# Substitutions in a nanobody against a bacterial plasmid stabilization protein

The target, a bacterial plasmid stabilization protein: MIQLVWTHTFARTARRFLKRTPHLRGEFEHTLRQLEEDPSHPKLRLHPLKGKLAGKHAVSLTYSHRIVLILALEDDQIILLDVGTHDQAYR

The starting nanobody: QVQLQESGGGLVQAGGSLRLSCAASGSSISDSVMGWYRQAPGKQREFVAISTDVITFYAGSVKGRFTISRDNAKNTVYLQMNSLEPEDTAVYYCNVQEGARRYWGQGTQVTVSA

The site is a helical surface beside a strand that carries target L4 and W6. Hydrophobic target residues, including L18, F28 and L32, lie among the charged R15, K19, E29, R33 and E36. The nanobody meets this surface mainly with CDR2 and nearby framework, while CDR3 reaches target H8. Numbering is sequential along each chain, not by an antibody scheme. All structures and binding effects here are computed, not measured.

1. Y58D, in the binder's CDR2, strongly favors predicted binding. The tyrosine holds target R33 through a backbone hydrogen bond; aspartate keeps that bond and adds a salt bridge to the same arginine. The gain could come from the charge pair or simply from trading a bulky ring for a smaller polar group. This mutant becomes the incumbent, the best design so far, on which further substitutions are made.

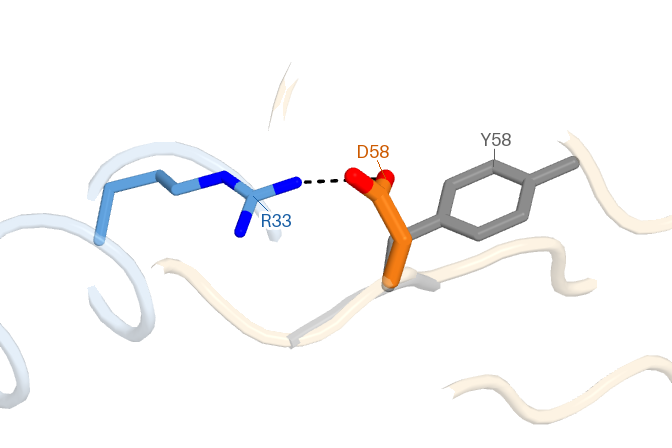
Y58D beside target R33, with the old side chain gray, the new one orange and the target blue. Here and below, any dashes link polar atoms that lie close in one sampled model; some don't hold up in repeat predictions, and the text doesn't count them.

2. Carrying F57W in CDR2, the binder is predicted to bind less well than the incumbent. Phenylalanine lies against target L4, W6, E29, L32 and R33, spanning strand and helix. Tryptophan keeps the other contacts but loses L4, which suggests that the larger ring seats less well. F57 stays.

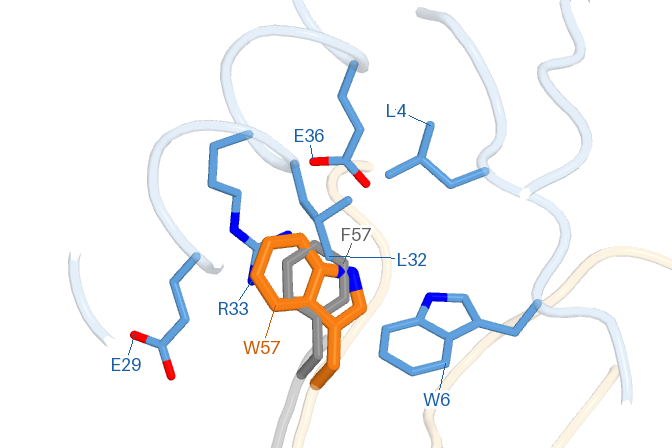
F57W among target L4, W6, E29, L32, R33 and E36.

3. For modelled binding, D31A/R102Y is detrimental. In CDR1, D31 forms a salt bridge with target R15, which alanine only grazes. In CDR3, tyrosine rests on target H8 as the arginine does. The lost charge pair is the likelier cause, though the two effects cannot be separated. Neither substitution is kept.

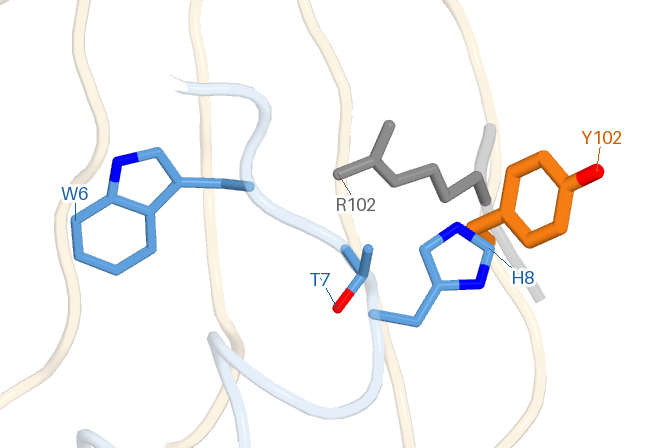
R102Y near target W6, T7 and H8.

4. The calculation places I55F, in CDR2, far above the incumbent. Isoleucine contacts target A14, R15 and L18; phenylalanine keeps these and also reaches W6. The ring probably fills the space between helix and strand more completely, outweighing the loss of binder R102's packing against target H8. I55F is carried forward with Y58D.

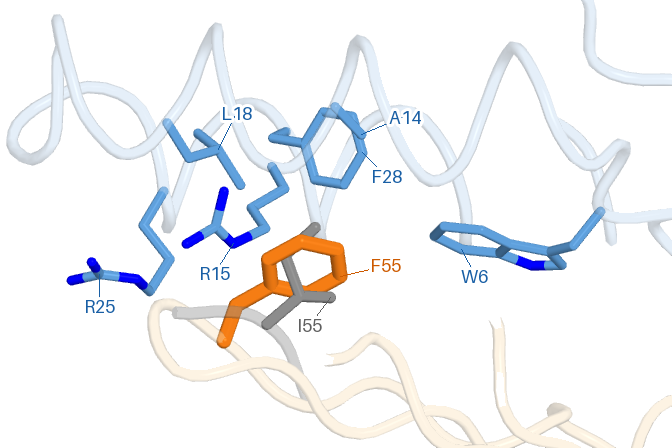
I55F among target W6, A14, R15, L18, R25 and F28.

5. The D58N/R102L mutant roughly keeps its predicted affinity. Asparagine retains the backbone hydrogen bond to target R33 without the salt bridge, and leucine gives up the hydrogen bond that binder R102 now makes to the backbone of target W6. Unless the substitutions offset each other, neither lost interaction matters much, and the earlier gain at 58 may owe more to removing tyrosine. The incumbent stands.

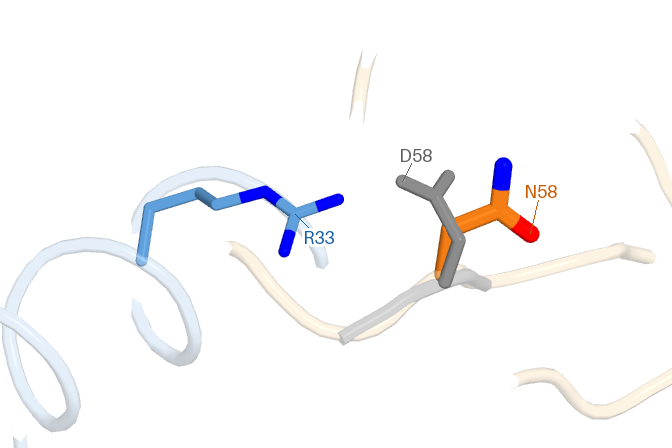
D58N beside target R33.

6. Consider V33W, in CDR1, which is expected to worsen binding greatly. Valine only brushes target A11 and R15, whereas tryptophan presses against A11. There may be too little room for an indole so close to the helix, and the substitution is dropped.

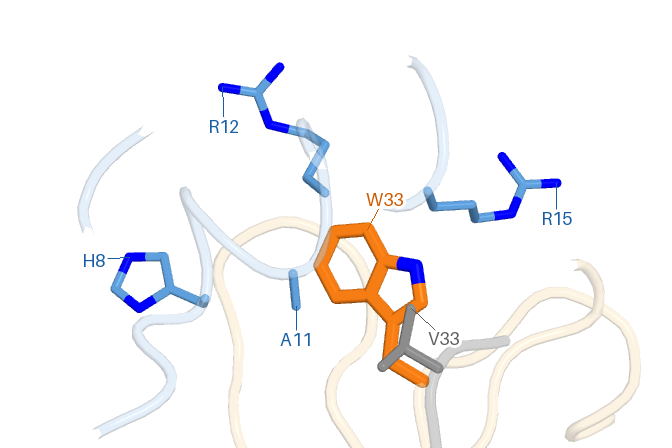
V33W facing target H8, A11, R12 and R15.

7. D53Y, in CDR2, has an essentially neutral influence on predicted binding. The aspartate's salt bridge to target R15 disappears, and the nanobody takes a different pose, with tyrosine against target H8 and A11 and hydrogen-bonded to the H8 backbone. Since the arrangement has changed, this says little about tyrosine in the original pose. D53 stays.

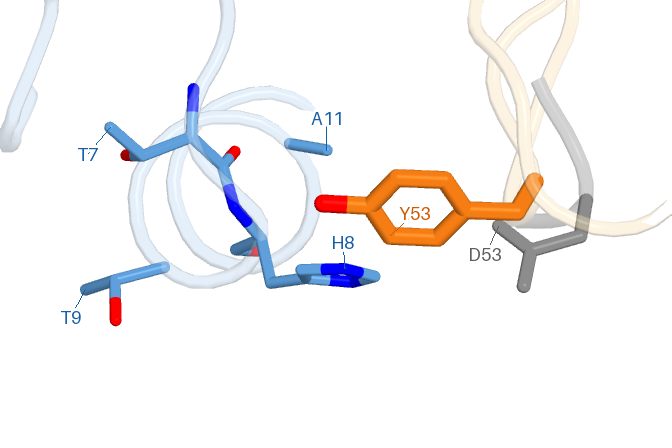
D53Y near target T7, H8, T9 and A11, with the old binder laid onto the new pose.

8. Carrying D58E/A59H in CDR2, the binder is about unchanged in computed binding. Glutamate keeps the backbone bond to target R33 but not the salt bridge. Alanine 59 scarcely reaches target R33 and E36, while histidine contacts M1 and Q3 and hydrogen-bonds to the I2 backbone. Binder K63 also gains a salt bridge to target E29, and binder R102 settles against target H8. These extra contacts bring no net benefit, and the pair is not adopted.

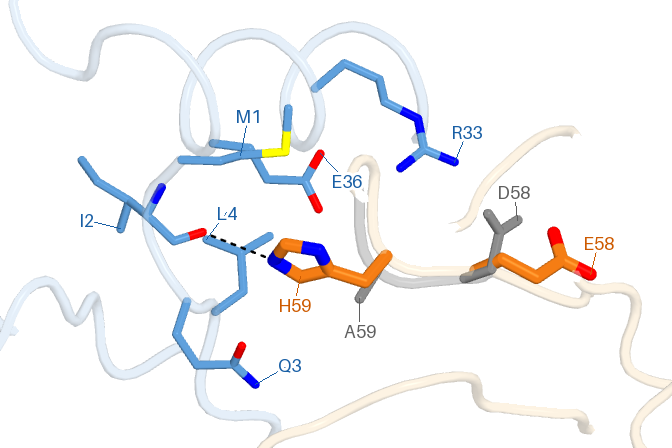
D58E/A59H with target M1, I2, Q3, L4, R33 and E36.

9. For binding to the target, D31Y is predicted to be detrimental. In this incumbent the CDR1 aspartate only skims target R15; tyrosine finds no stable partner, and the pose changes. The local contacts do not explain the loss. D31 is retained.

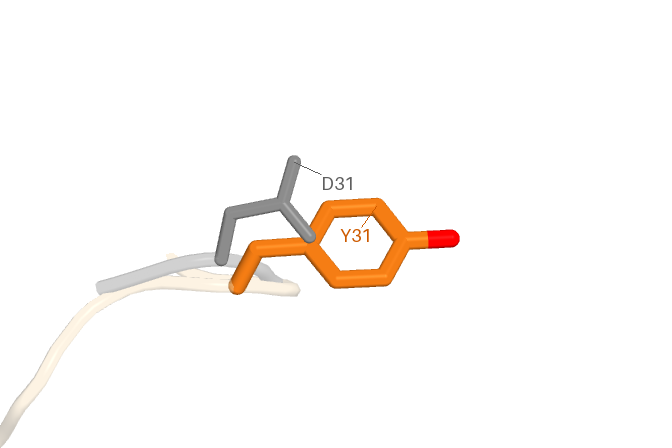
D31Y with the old binder laid onto the new pose and no target residue close enough to draw.

10. The calculation puts F55A far below the incumbent. Alanine removes the ring that lies against target W6, A14, R15 and L18, and the mutant cannot be placed reliably on the target. A methyl group presumably leaves most of that space empty, which points to F55 as an anchor. It stays.

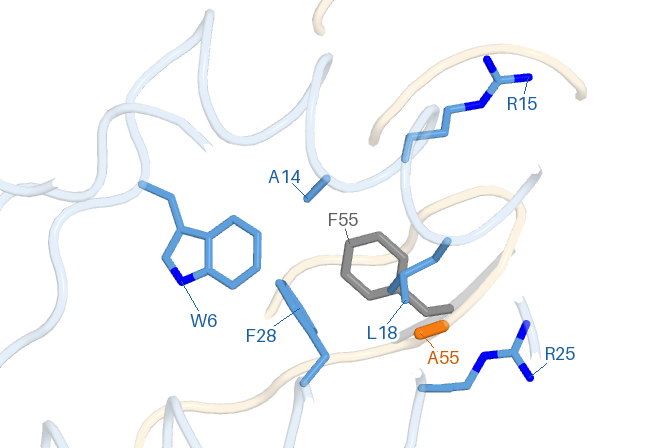
F55A laid onto the earlier pose, among target W6, A14, R15, L18, R25 and F28.

11. The D31Y/F55M mutant suffers a large loss of predicted affinity. Position 31 remains at the fringe of target R15. Methionine contacts target W6, L18 and F28 but gives up A14 and R15, so a flexible chain may be a poor stand-in for the flat ring. D31Y is unfavorable alone, however, so methionine cannot take all the blame. Both are discarded.

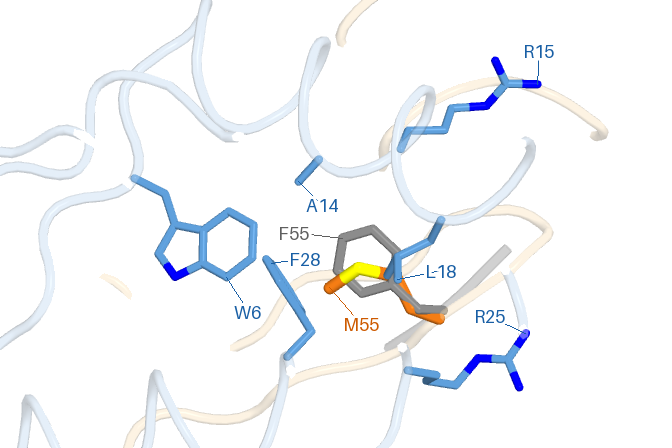
F55M among target W6, A14, R15, L18, R25 and F28.

12. Consider A59L, which sharply worsens modelled binding. Where alanine lightly touches target R33 and E36, leucine lies against L32, and the pose shifts. Binder D31 and V33 pick up target H8, and binder Y37 bonds to the backbone of target L4, but binder Q44, E46 and T52 lose target Q77, Q3 and R15, respectively. Histidine is tolerated here alongside D58E, so leucine's branched, hydrophobic character seems a likelier cause than size alone. A59 stays.

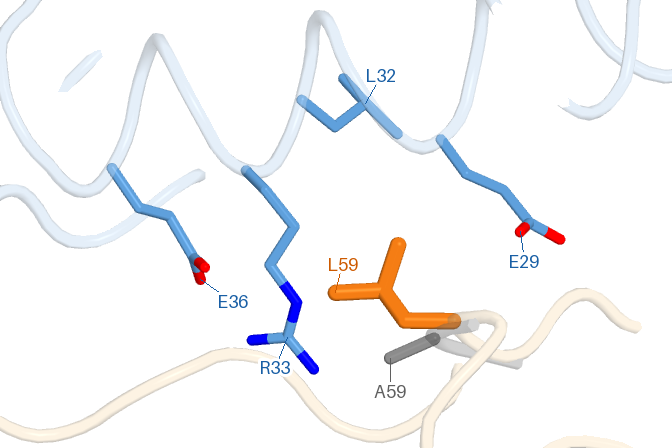
A59L near target E29, L32, R33 and E36, with the old binder laid onto the new pose.

13. F57I/R102P strongly disfavors predicted binding. Isoleucine still meets target W6, E29 and L32 but falls short of L4 and R33. Proline exchanges the arginine's hydrogen bond to the target W6 backbone for contact with H8. The missing ring, a constrained CDR3 backbone or both could be responsible, and neither substitution is kept.

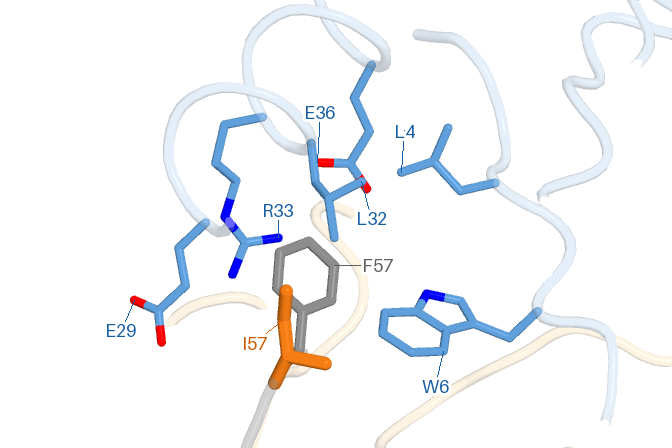
F57I among target L4, W6, E29, L32, R33 and E36.

14. Carrying V33I/F57Y, the binder improves on the incumbent in predicted binding. Isoleucine turns valine's glancing approach to target A11 and R15 into proper packing. Tyrosine loses target L4 but keeps W6, E29, L32 and R33, and adds hydrogen bonds to R33 and E36, as suits a hydroxyl at the charged rim of a hydrophobic patch. At target H8, binder R102 gains packing and binder G99 loses a backbone hydrogen bond. Either substitution could supply the gain, and both enter the new incumbent.

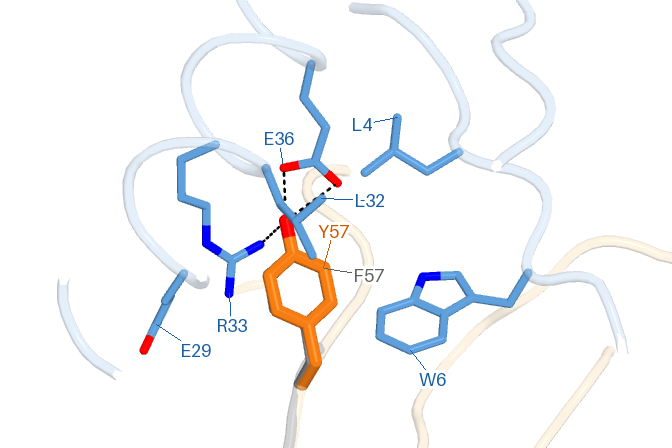
F57Y among target L4, W6, E29, L32, R33 and E36.

15. For computed binding, S30E/A100S is about neutral. Neither serine nor glutamate at CDR1 position 30 makes a lasting target contact, and CDR3 position 100 goes from none to a faint touch on target H8. Both appear peripheral, and the incumbent is unchanged.

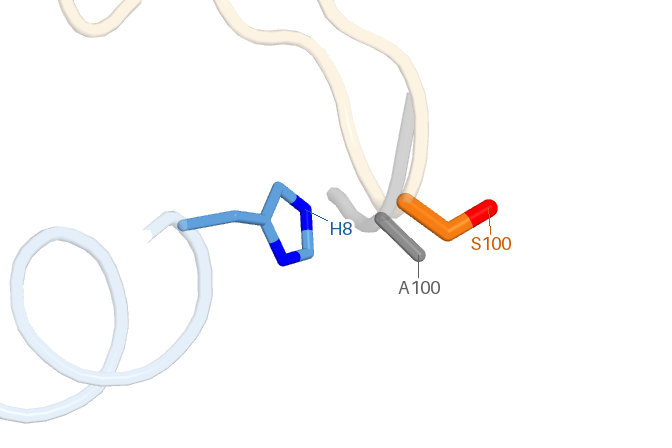
A100S near target H8.

16. The calculation ranks Y57T/D58I far below the incumbent. Beforehand, Y57 packs against target W6, E29, L32 and R33 and bonds to R33 and E36, while D58 makes its backbone bond to R33. The mutant has no dependable pose from which to read new contacts. Threonine is probably too small to replace the ring, though a hydrophobic residue at 58 may also hurt. Both are dropped.

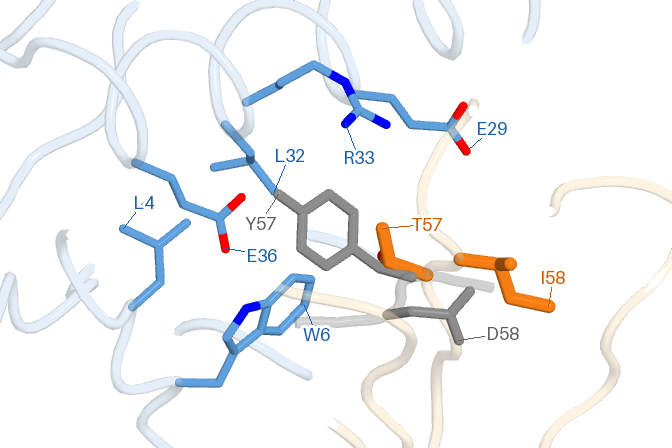
Y57T/D58I with target L4, W6, E29, L32, R33 and E36.

17. The F55I mutant, which restores the starting residue, loses predicted affinity by a wide margin. Isoleucine holds target A14, R15 and L18 but no longer reaches W6. This mirrors mutant 4 and suggests that the ring's reach still matters with I33 and Y57 in place. F55 stays.

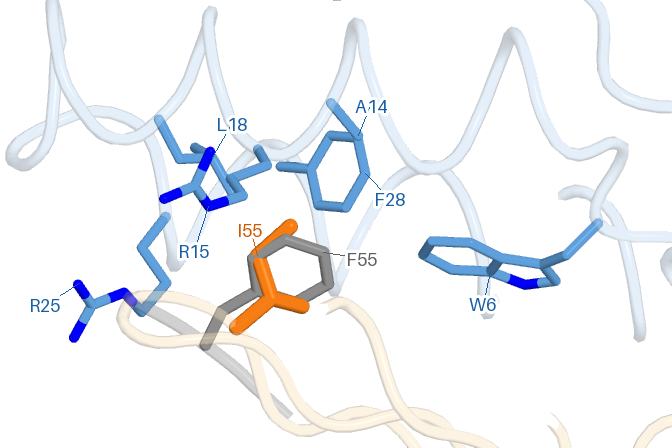
F55I among target W6, A14, R15, L18, R25 and F28.

The best design overall is mutant 14, which carries V33I/I55F/F57Y/Y58D. Its interface is modelled with confidence, and it is predicted to bind far better than the starting nanobody.

Its sequence: QVQLQESGGGLVQAGGSLRLSCAASGSSISDSIMGWYRQAPGKQREFVAISTDVFTYDAGSVKGRFTISRDNAKNTVYLQMNSLEPEDTAVYYCNVQEGARRYWGQGTQVTVSA

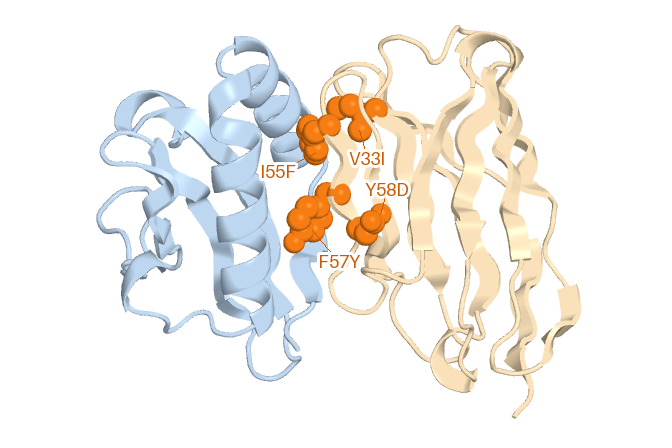
The final complex, with the target pale blue, the binder pale orange and the side chains of V33I/I55F/F57Y/Y58D as orange spheres.

Against this target, the predictions favor a pair of CDR2 aromatic rings, both touching target W6. The clearest preference is for phenylalanine at binder position 55, linking W6 to target A14, R15 and L18. At 57 they favor a six-membered ring, with tyrosine bonding to target R33 and E36, although its advantage is seen only together with isoleucine at 33. At 58 they favor a modest polar side chain over tyrosine. Its salt bridge looks dispensable, since the final design keeps only the backbone bond to target R33.

Around this core, binder F47 and I50 cover target W6, binder D53 pairs with target R15, and binder Q97 and R102 meet target H8. The predictions argue against small or aliphatic residues at 55, and probably at 57, as well as tryptophan at 33 or 57, leucine at 59 and tyrosine at 31. They favor side chains that fit the central patch closely, and give little reward for extra contacts at its edge.